The target is a DinB family protein from Sphingobacteriaceae.

Target sequence: MKSNPAKWSKKELLGHLIDSAANNHHRFVRARYEDVPTIFYDQNKWNELSHYNEMDPKQLIQFWVNYNKHLAFLMSFLSEDDLKRECKTANEQVYSLEFFCTDYVTHLEHHLHQLVDYD

Starting nanobody, numbered sequentially along the chain like the target: QVQLQESGGGLVQAGGSLRLSCTASGRTFDSYVMGWFRQAPGKDREFVAAINWDGSITDNAGSVKGRFTISRDNAKNTVYLQMNSLKPEDTAVYYCAAGDDLGDGIFGPDAYWGQGTQVTVSS

The two are predicted to dock like this:
Amino acid sequence: MKSNPAKWSKKELLGHLIDSAANNHHRFVRARYEDVPTIFYDQNKWNELSHYNEMDPKQLIQFWVNYNKHLAFLMSFLSEDDLKRECKTANEQVYSLEFFCTDYVTHLEHHLHQLVDYD
Amino acid sequence: QVQLQESGGGLVQAGGSLRLSCTASGRTFDSYVMGWFRQAPGKDREFVAAINWDGSITDNAGSVKGRFTISRDNAKNTVYLQMNSLKPEDTAVYYCAAGDDLGDGIFGPDAYWGQGTQVTVSS
């Protein structure tokens, strides 16, 4: 029986944050040398096909921690000119790297509050 | 899972105003980025406006910038689209959408959709 893709476990929620990091990793690098690259992903398919419920919880947490440290490191090298560079979403909307950095941090903070509230 | 219901559509003369509402039920409303899309007959559905969880970030399509304002009231589980200076070109079915974030969620296949509300702007 298929799992309900609209309802994520705690491990799947943390996995979603890893997937969000991966997609934004592409944005923070590719927008610096490609002209307005189209970067998006299917959140439900990535979560379903990543099998986060089958992962060791300690391994999952450590991966999330290390990946976010790496993204923070990459963001620290974005110049003012880099932040003005743009990416396109699936619906043809164009946003700056500054927008995506803000959106990423806000999205991360939002979901972390959800994870803490469910403990 | 969230269920969305739009209201406030109708017939209005060019230059007029309407306010659309979209009320969410099910999961917590403040967990979603909310948006409005529209689809005119024979055309693809197009983005109109989006607003993040607490309203601190909004975005509008260029064709409606300066005329439409998105807002939300999380206490009422409702997102609004204030449409001013309406033009016949704004005639469409307007859909409310909910997604996980502004960057990917609301623009992707994972978004939740309402049934739509018709807006007709006569000249």
């Amino acid at each position: 029986m298929k799992s309900n893709p609209a309802k994520w476990s705690k491990k799947e929620l943390l996995g979603h944050l890893i997937d969000s990091a991966a997609n934004n990793h592409h944005r923070f690098v590719r927008a610096r040398y490609e002209d307005v690259p189209t970067i998006f992903y299917d959140q439900n398919k990535w979560n379903e096909l990543s099998h986060y419920n089958e992962m060791d919880p300690k391994q999952l947490i450590q991966f999330w921690v290390n990946y976010n440290k790496h993204l923070a490191f990459l963001m620290s090298f974005l110049s003012e000119d880099d932040l003005k560079r743009e990416c396109k979403t699936a619906n043809e909307q164009v946003y700056s790297l500054e927008f995506f950095c803000t959106d990423y941090v806000t999205h991360l903070e939002h979901h972390l509050h959800q994870l803490v509230d469910y403990d | 899972q969230v269920q969305l219901q739009e209201s406030g559509g109708g017939l209005v003369q060019a230059g007029g105003s309407l306010r659309l509402s979209c009320t969410a039920s099910g999961r917590t409303f403040d967990s979603y980025v909310m948006g409005w899309f529209r689809q005119a007959p024979g055309k693809d559905r197009e983005f109109v406006a989006a607003i993040n969880w607490d309203g601190s970030i909004t975005d509008n399509a260029g064709s409606v910038k300066g005329r439409f304002t998105i807002s939300r009231d999380n206490a009422k589980n409702t997102v609004y689209l204030q449409m001013n200076s309406l033009k016949p070109e704004d005639t469409a079915v307007y859909y409310c959408a909910a997604g996980d974030d502004l960057g990917d969620g609301i623009f992707g296949p994972d978004a939740y959709w309402g049934q739509g509300t018709q807006v007709t702007v006569s000249s």

Every structure and binding outcome here comes from computation rather than experiment.

## Variant 1: Leu102→Arg

The Leu102→Arg substitution in the binder's CDR3 is predicted to reduce binding relative to the starting design. Leucine rests against target Phe99, and its backbone hydrogen-bonds to target Asp103. With arginine, the complex cannot be modelled reliably. A long, charged side chain may be a poor partner for that aromatic ring, and the starting design remains the current lead.

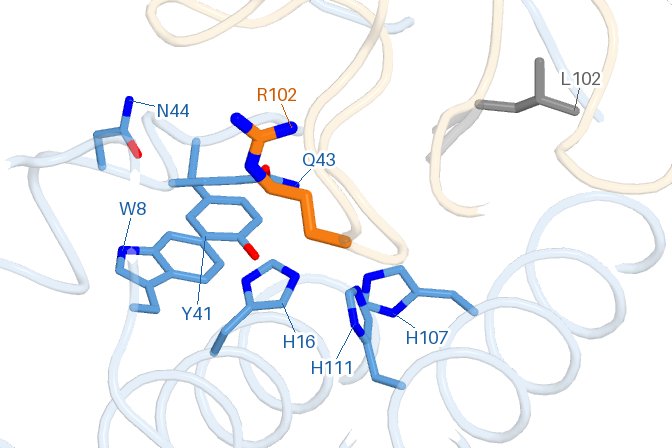
Leu102→Arg overlaid on the earlier pose near target His16, Tyr41 and Gln43, with the old side chain gray, the new one orange and target residues blue. Only one of the repeated predictions is pictured each time, with dashes for its possible hydrogen bonds; the text goes by what most predictions agree on, which may be fewer bonds.

## Variant 2: Leu102→Lys

The predicted affinity of Leu102→Lys comes out behind the current lead, again without a trustworthy binding mode. Although target Asp103 offers a negative charge nearby, leucine's hydrophobic contact with target Phe99 seems more useful than either positive side chain.

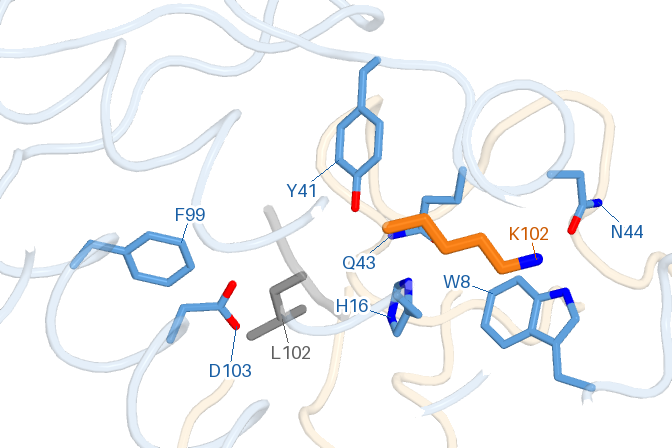
Leu102→Lys overlaid on the earlier pose, with target Phe99 and Asp103.

## Variant 3: Asp100→Glu and Asp101→Phe

For Asp100→Glu with Asp101→Phe, both in CDR3, the computed verdict is an impaired binder. Binder Asp100 hydrogen-bonds to target His16, His107 and His111, while binder Asp101 touches target His107 and sits close to the like charge of target Asp103. The variant has no dependable pose. Glutamate may overreach the histidines, or phenylalanine may be too bulky.

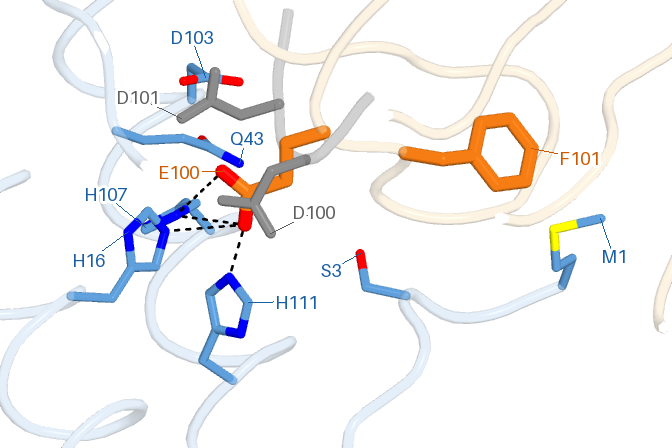
Asp100→Glu and Asp101→Phe, with target His16, Asp103, His107 and His111.

## Variant 4: Gly103→Ala and Phe107→Leu

With Gly103→Ala and Phe107→Leu in CDR3, predicted binding rises. Alanine trades glycine's backbone hydrogen bond to target Asp103 for contact with target Phe100. Leucine keeps phenylalanine's contacts with target Thr89, Asn91, Gln93 and Tyr95 and adds a backbone-to-backbone hydrogen bond with Asn91.

A closer fit may outweigh the hydrogen bonds that binder Asp104 and Asp110 lose to target Asn23 and Asn44, respectively. Neither substitution can be credited alone, and both enter the current lead.

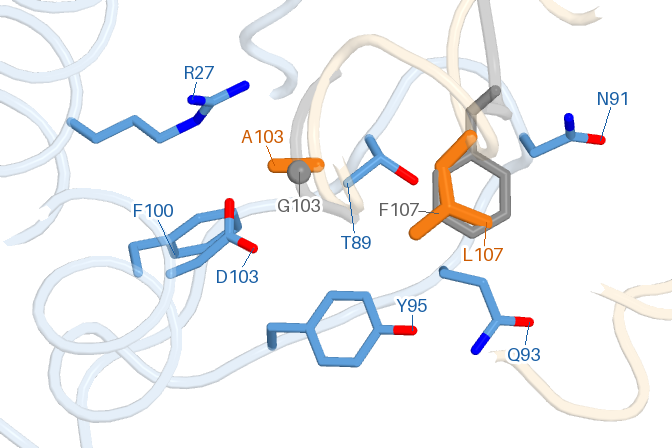
Gly103→Ala and Phe107→Leu, with target Thr89, Asn91, Gln93, Tyr95 and Phe100.

## Variant 5: Tyr32→Trp and Leu102→Asp

Combining Tyr32→Trp in CDR1 with Leu102→Asp sharply reduces predicted binding. Binder Tyr32 only grazes target Ala6, whereas binder Leu102 lies against target Phe99. The new complex is too uncertain to interpret. Aspartate would replace a hydrophobic group with a negative charge near target Asp103, a plausible penalty, though tryptophan may contribute.

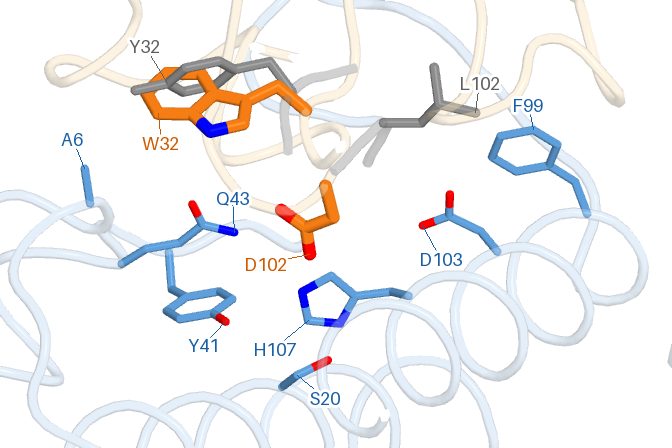
Tyr32→Trp and Leu102→Asp overlaid on the earlier pose, with target Ala6, Phe99 and Asp103.

## Variant 6: Ser31→Pro

The modelled affinity of Ser31→Pro, in CDR1, falls short of the current lead. Serine hydrogen-bonds to target Gln114, but proline cannot donate such a bond and only brushes target His110. The binder settles differently: its Tyr32 meets target Thr106, His107 and His110, while its Trp53 and Ile57 lose contacts along that helix. Proline's rigid backbone may force this rearrangement.

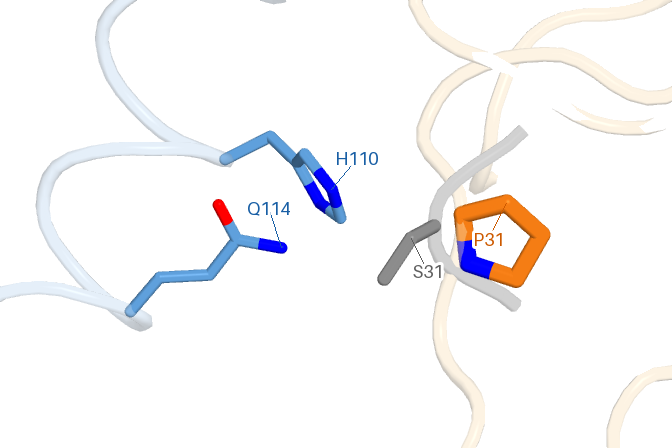
Ser31→Pro, with target His110 and Gln114.

## Variant 7: Ser31→Trp and Asp104→Asn

Ser31→Trp with Asp104→Asn, in CDR3, is judged a weaker binder by the prediction. Tryptophan leans on target Gln114 in place of serine's hydrogen bond, and its backbone bonds to target His110. Neutral asparagine reduces aspartate's salt bridge with target Arg27 to a hydrogen bond. The binder also repositions, and its Leu107 loses contact with target Thr89 and the backbone bond to target Asn91. Either the lost charge or the added bulk could be responsible.

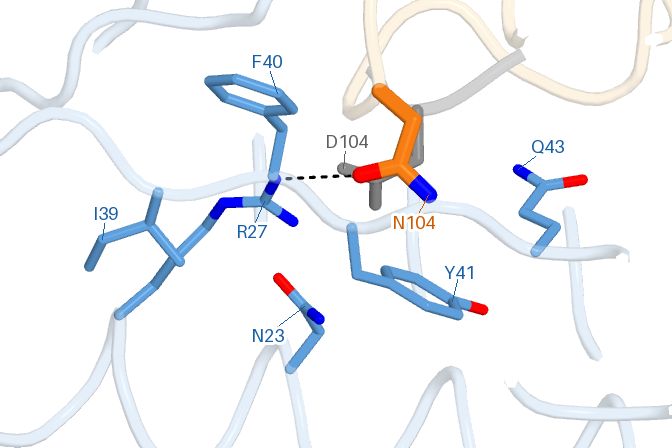
Asp104→Asn, with target Arg27, Tyr41 and Gln43.

## Variant 8: Asp100→Gln and Leu102→Glu

With Asp100→Gln and Leu102→Glu in place, predicted binding falls steeply, and no credible pose emerges. Glutamine removes the charge facing the target's histidine cluster, while glutamate puts one where leucine met target Phe99. Both changes could hurt, and their effects cannot be separated.

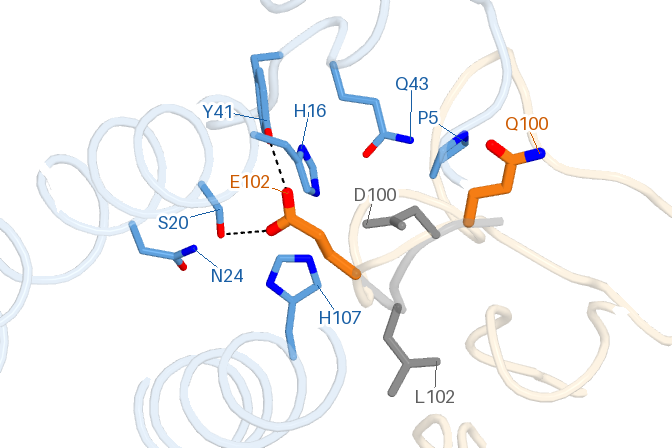
Asp100→Gln and Leu102→Glu, with target His16, Tyr41, Gln43 and His107.

## Variant 9: Ile57→Val and Asp100→Gly

Ile57→Val in CDR2, together with Asp100→Gly, greatly weakens modelled binding and leaves the binder's placement unresolved. Valine shortens a side chain that touches target Thr106. Glycine deletes the carboxylate that bonds to target His16, His107 and His111. That seems the greater loss, although this variant does not isolate it.

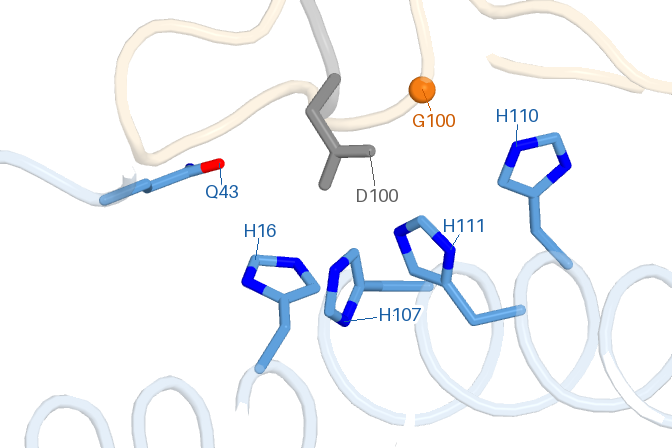
Asp100→Gly, with target His16, His107 and His111.

## Variant 10: Tyr112→Asn

The predicted affinity of Tyr112→Asn, in CDR3, comes out about even with the current lead. Tyrosine only skims target Asn4 and Pro5, and asparagine finds no lasting partner. Binder Ile57 also loses its contact with target Thr106, so neither interaction appears essential. The lead keeps tyrosine.

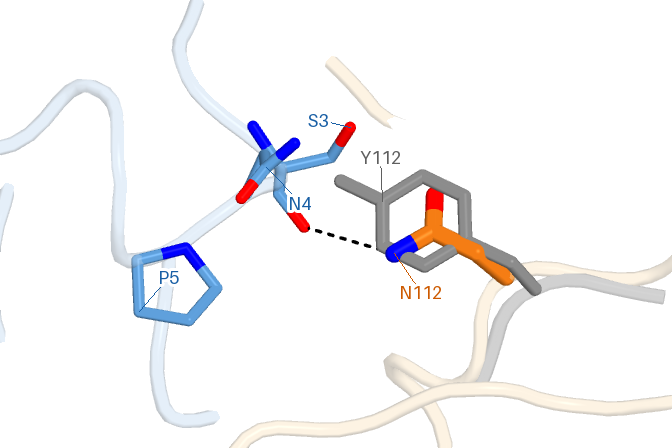
Tyr112→Asn, with target Ser3, Asn4 and Pro5.

## Variant 11: Leu107→Glu and Asp110→Tyr

The computed verdict on Leu107→Glu with Asp110→Tyr, both in CDR3, is a poorer binder. In the current lead, Leu107 covers the target strands around Thr89 and Tyr95, and Asp110 hydrogen-bonds to the backbone of target Gln43 and Asn44. The variant cannot be placed with confidence. Partly burying glutamate may be costly, and tyrosine may not reproduce aspartate's backbone bonds.

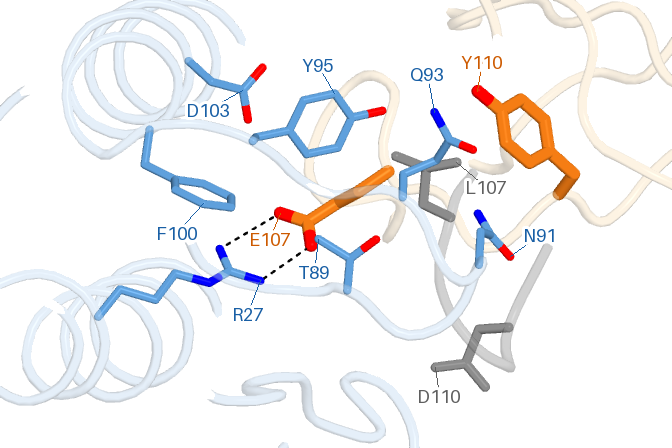
Leu107→Glu and Asp110→Tyr, with target Thr89, Asn91, Gln93 and Tyr95.

## Variant 12: Leu107→His

With Leu107→His in place, predicted binding strengthens. Histidine gives up leucine's contacts with target Thr89 and Asn91, but sits against target Ala90, Gln93 and Tyr95 and hydrogen-bonds to Tyr95. A ring that can also form a polar bond seems to suit this partly polar surface.

Elsewhere, binder Asp59 reaches target Phe99, and the backbones of binder Leu102 and Ala103 bond to target Asp103 and Thr89, respectively. This variant becomes the current lead.

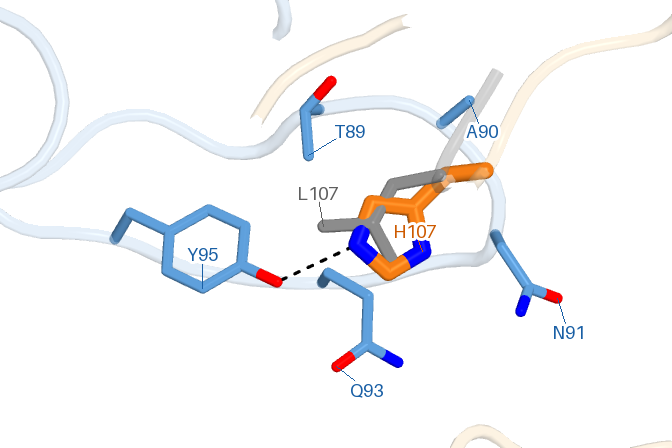
Leu107→His, with target Thr89, Ala90, Asn91, Gln93 and Tyr95.

## Variant 13: Ser31→His

Ser31→His does essentially nothing to predicted binding. Histidine preserves serine's hydrogen bond to target Gln114 and adds some contact with the same residue. That extra surface apparently offers little, and the current lead retains serine.

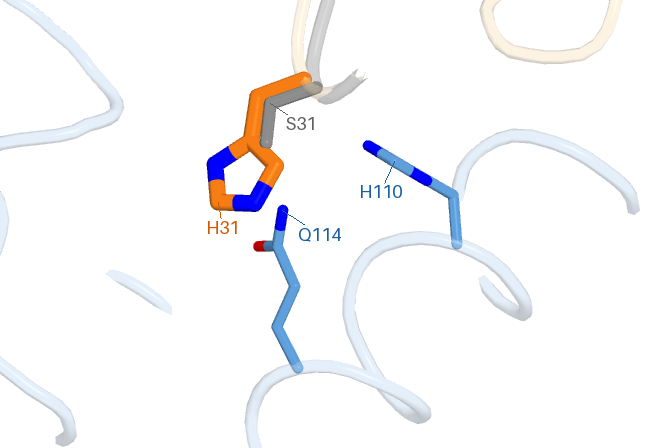
Ser31→His, with target His110 and Gln114.

## Variant 14: Ser31→Thr and Trp53→Tyr

The modelled affinity of Ser31→Thr with Trp53→Tyr, in CDR2, comes out far ahead of the current lead. Threonine exchanges serine's bond to target Gln114 for side-chain contact and a backbone hydrogen bond with target His110. Tyrosine still lies against target Thr106 and His110, but loses tryptophan's contact with target His107 and its hydrogen bond to His110.

The smaller ring may let both residues settle around target His110, but the contacts do not explain so large a gain or show which substitution drives it. Both are carried forward.

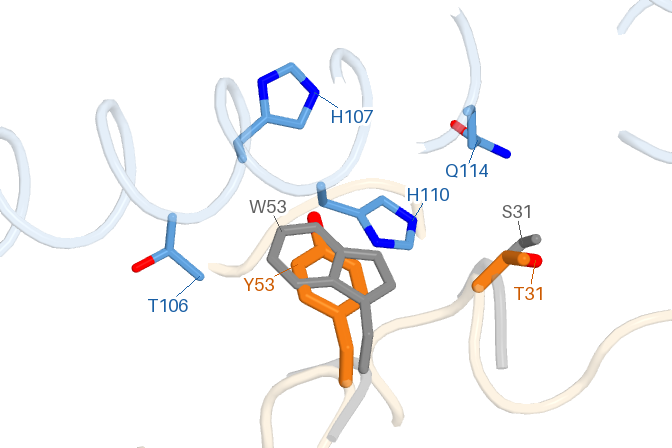
Ser31→Thr and Trp53→Tyr, with target Thr106, His107, His110 and Gln114.

## Variant 15: His107→Phe

His107→Phe, which restores the binder's original residue, is predicted to be a much weaker binder. Phenylalanine touches target Ala90, Asn91, Gln93 and Tyr95 but cannot make histidine's hydrogen bond to Tyr95. Binder Asp104 also loses a hydrogen bond to target Thr89. As in the comparison with leucine, polar bonding seems more valuable here than broad hydrophobic contact, and histidine stays.

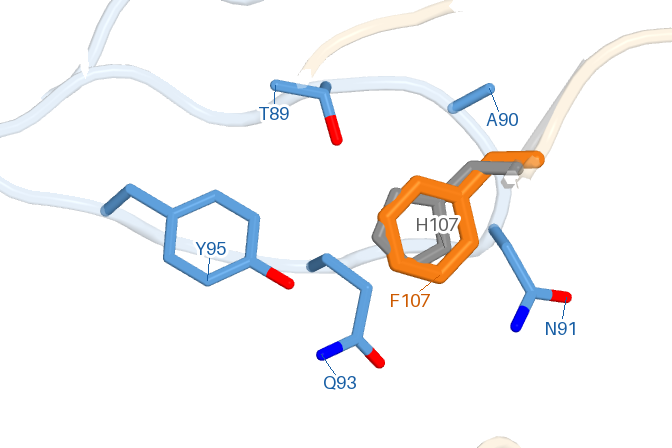
His107→Phe, with target Ala90, Asn91, Gln93 and Tyr95.

## Variant 16: Asp104→Ala and Gly108→Phe

With Asp104→Ala and Gly108→Phe in CDR3, predicted binding drops heavily, and the pose becomes unreliable. Alanine can form neither aspartate's salt bridge with target Arg27 nor its hydrogen bond to target Thr89. Binder Gly108 has no consistent target partner, but its flexibility may help shape the loop, so either substitution could be damaging.

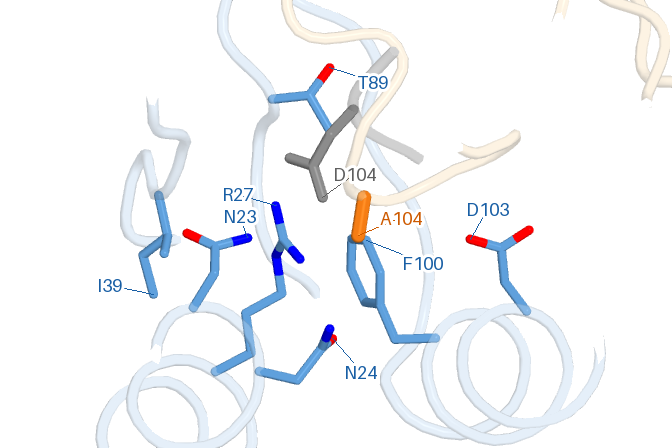
Asp104→Ala, with target Asn23, Arg27 and Thr89.

## Variant 17: Ala103→Gln and Asp110→Ser

Ala103→Gln with Asp110→Ser lowers predicted binding relative to the current lead. Glutamine keeps alanine's contact with target Phe100 and adds hydrogen bonds to target Asn24, Arg27 and Asp103, but binder positions 103 and 104 both lose their bonds to target Thr89. Serine replaces a like-charge pairing with a hydrogen bond to target Asp42, while losing the bond to the backbone of target Gln43.

The contacts do not clearly explain the decline. New hydrogen bonds may fail to repay the cost of confining and desolvating a long polar side chain. Neither substitution is kept.

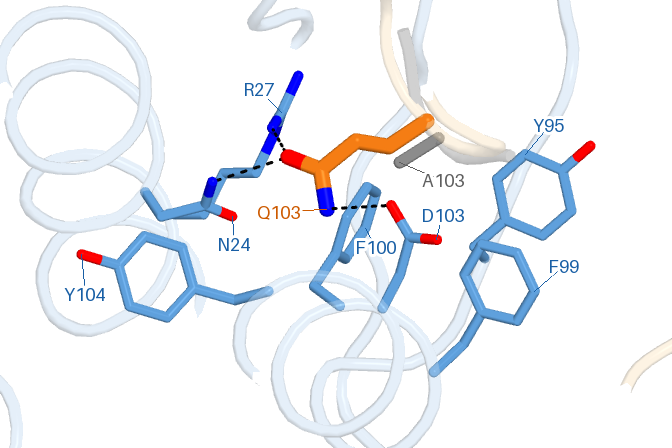
Ala103→Gln, with target Asn24, Arg27, Phe100 and Asp103.

## What the predictions favor

The best design overall is variant 14, which carries Ser31→Thr, Trp53→Tyr, Gly103→Ala and Phe107→His. Its interface is modelled with confidence, and it is predicted to bind far better than the starting nanobody.

Final sequence: QVQLQESGGGLVQAGGSLRLSCTASGRTFDTYVMGWFRQAPGKDREFVAAINYDGSITDNAGSVKGRFTISRDNAKNTVYLQMNSLKPEDTAVYYCAAGDDLADGIHGPDAYWGQGTQVTVSS

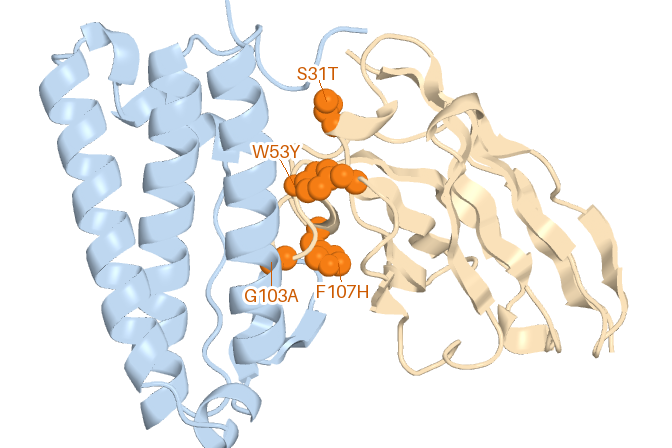
The final complex, with the target pale blue, the binder pale orange and the side chains that differ from the start as orange spheres.

The predictions favor an interface carried mainly by CDR3. Binder Asp100 supplies a short carboxylate to target His16, His107 and His111, Asp104 pairs with target Arg27, and Asp110 holds the backbone of target Gln43 and Asn44. Every variant replacing one of these aspartates fares worse, though always with a second substitution present.

Among them, the binder benefits from hydrophobic leucine at 102 against target Phe99, and small alanine at 103 fits beside target Phe100. At 107, a hydrogen-bonding histidine facing target Tyr95 is preferred to leucine or phenylalanine. Outside CDR3, the favored pairing is binder Thr31 and Tyr53 around target His110, while framework Phe47 and CDR2 Asp59 meet target Gln93 and Tyr95.

The predictions argue against charge at binder position 102, proline at 31, a purely hydrophobic ring at 107, and giving up the anchoring aspartates. Extra contacts alone are no reason to enlarge a side chain: this target appears to reward well-placed polar bonds supported by compact hydrophobic contacts.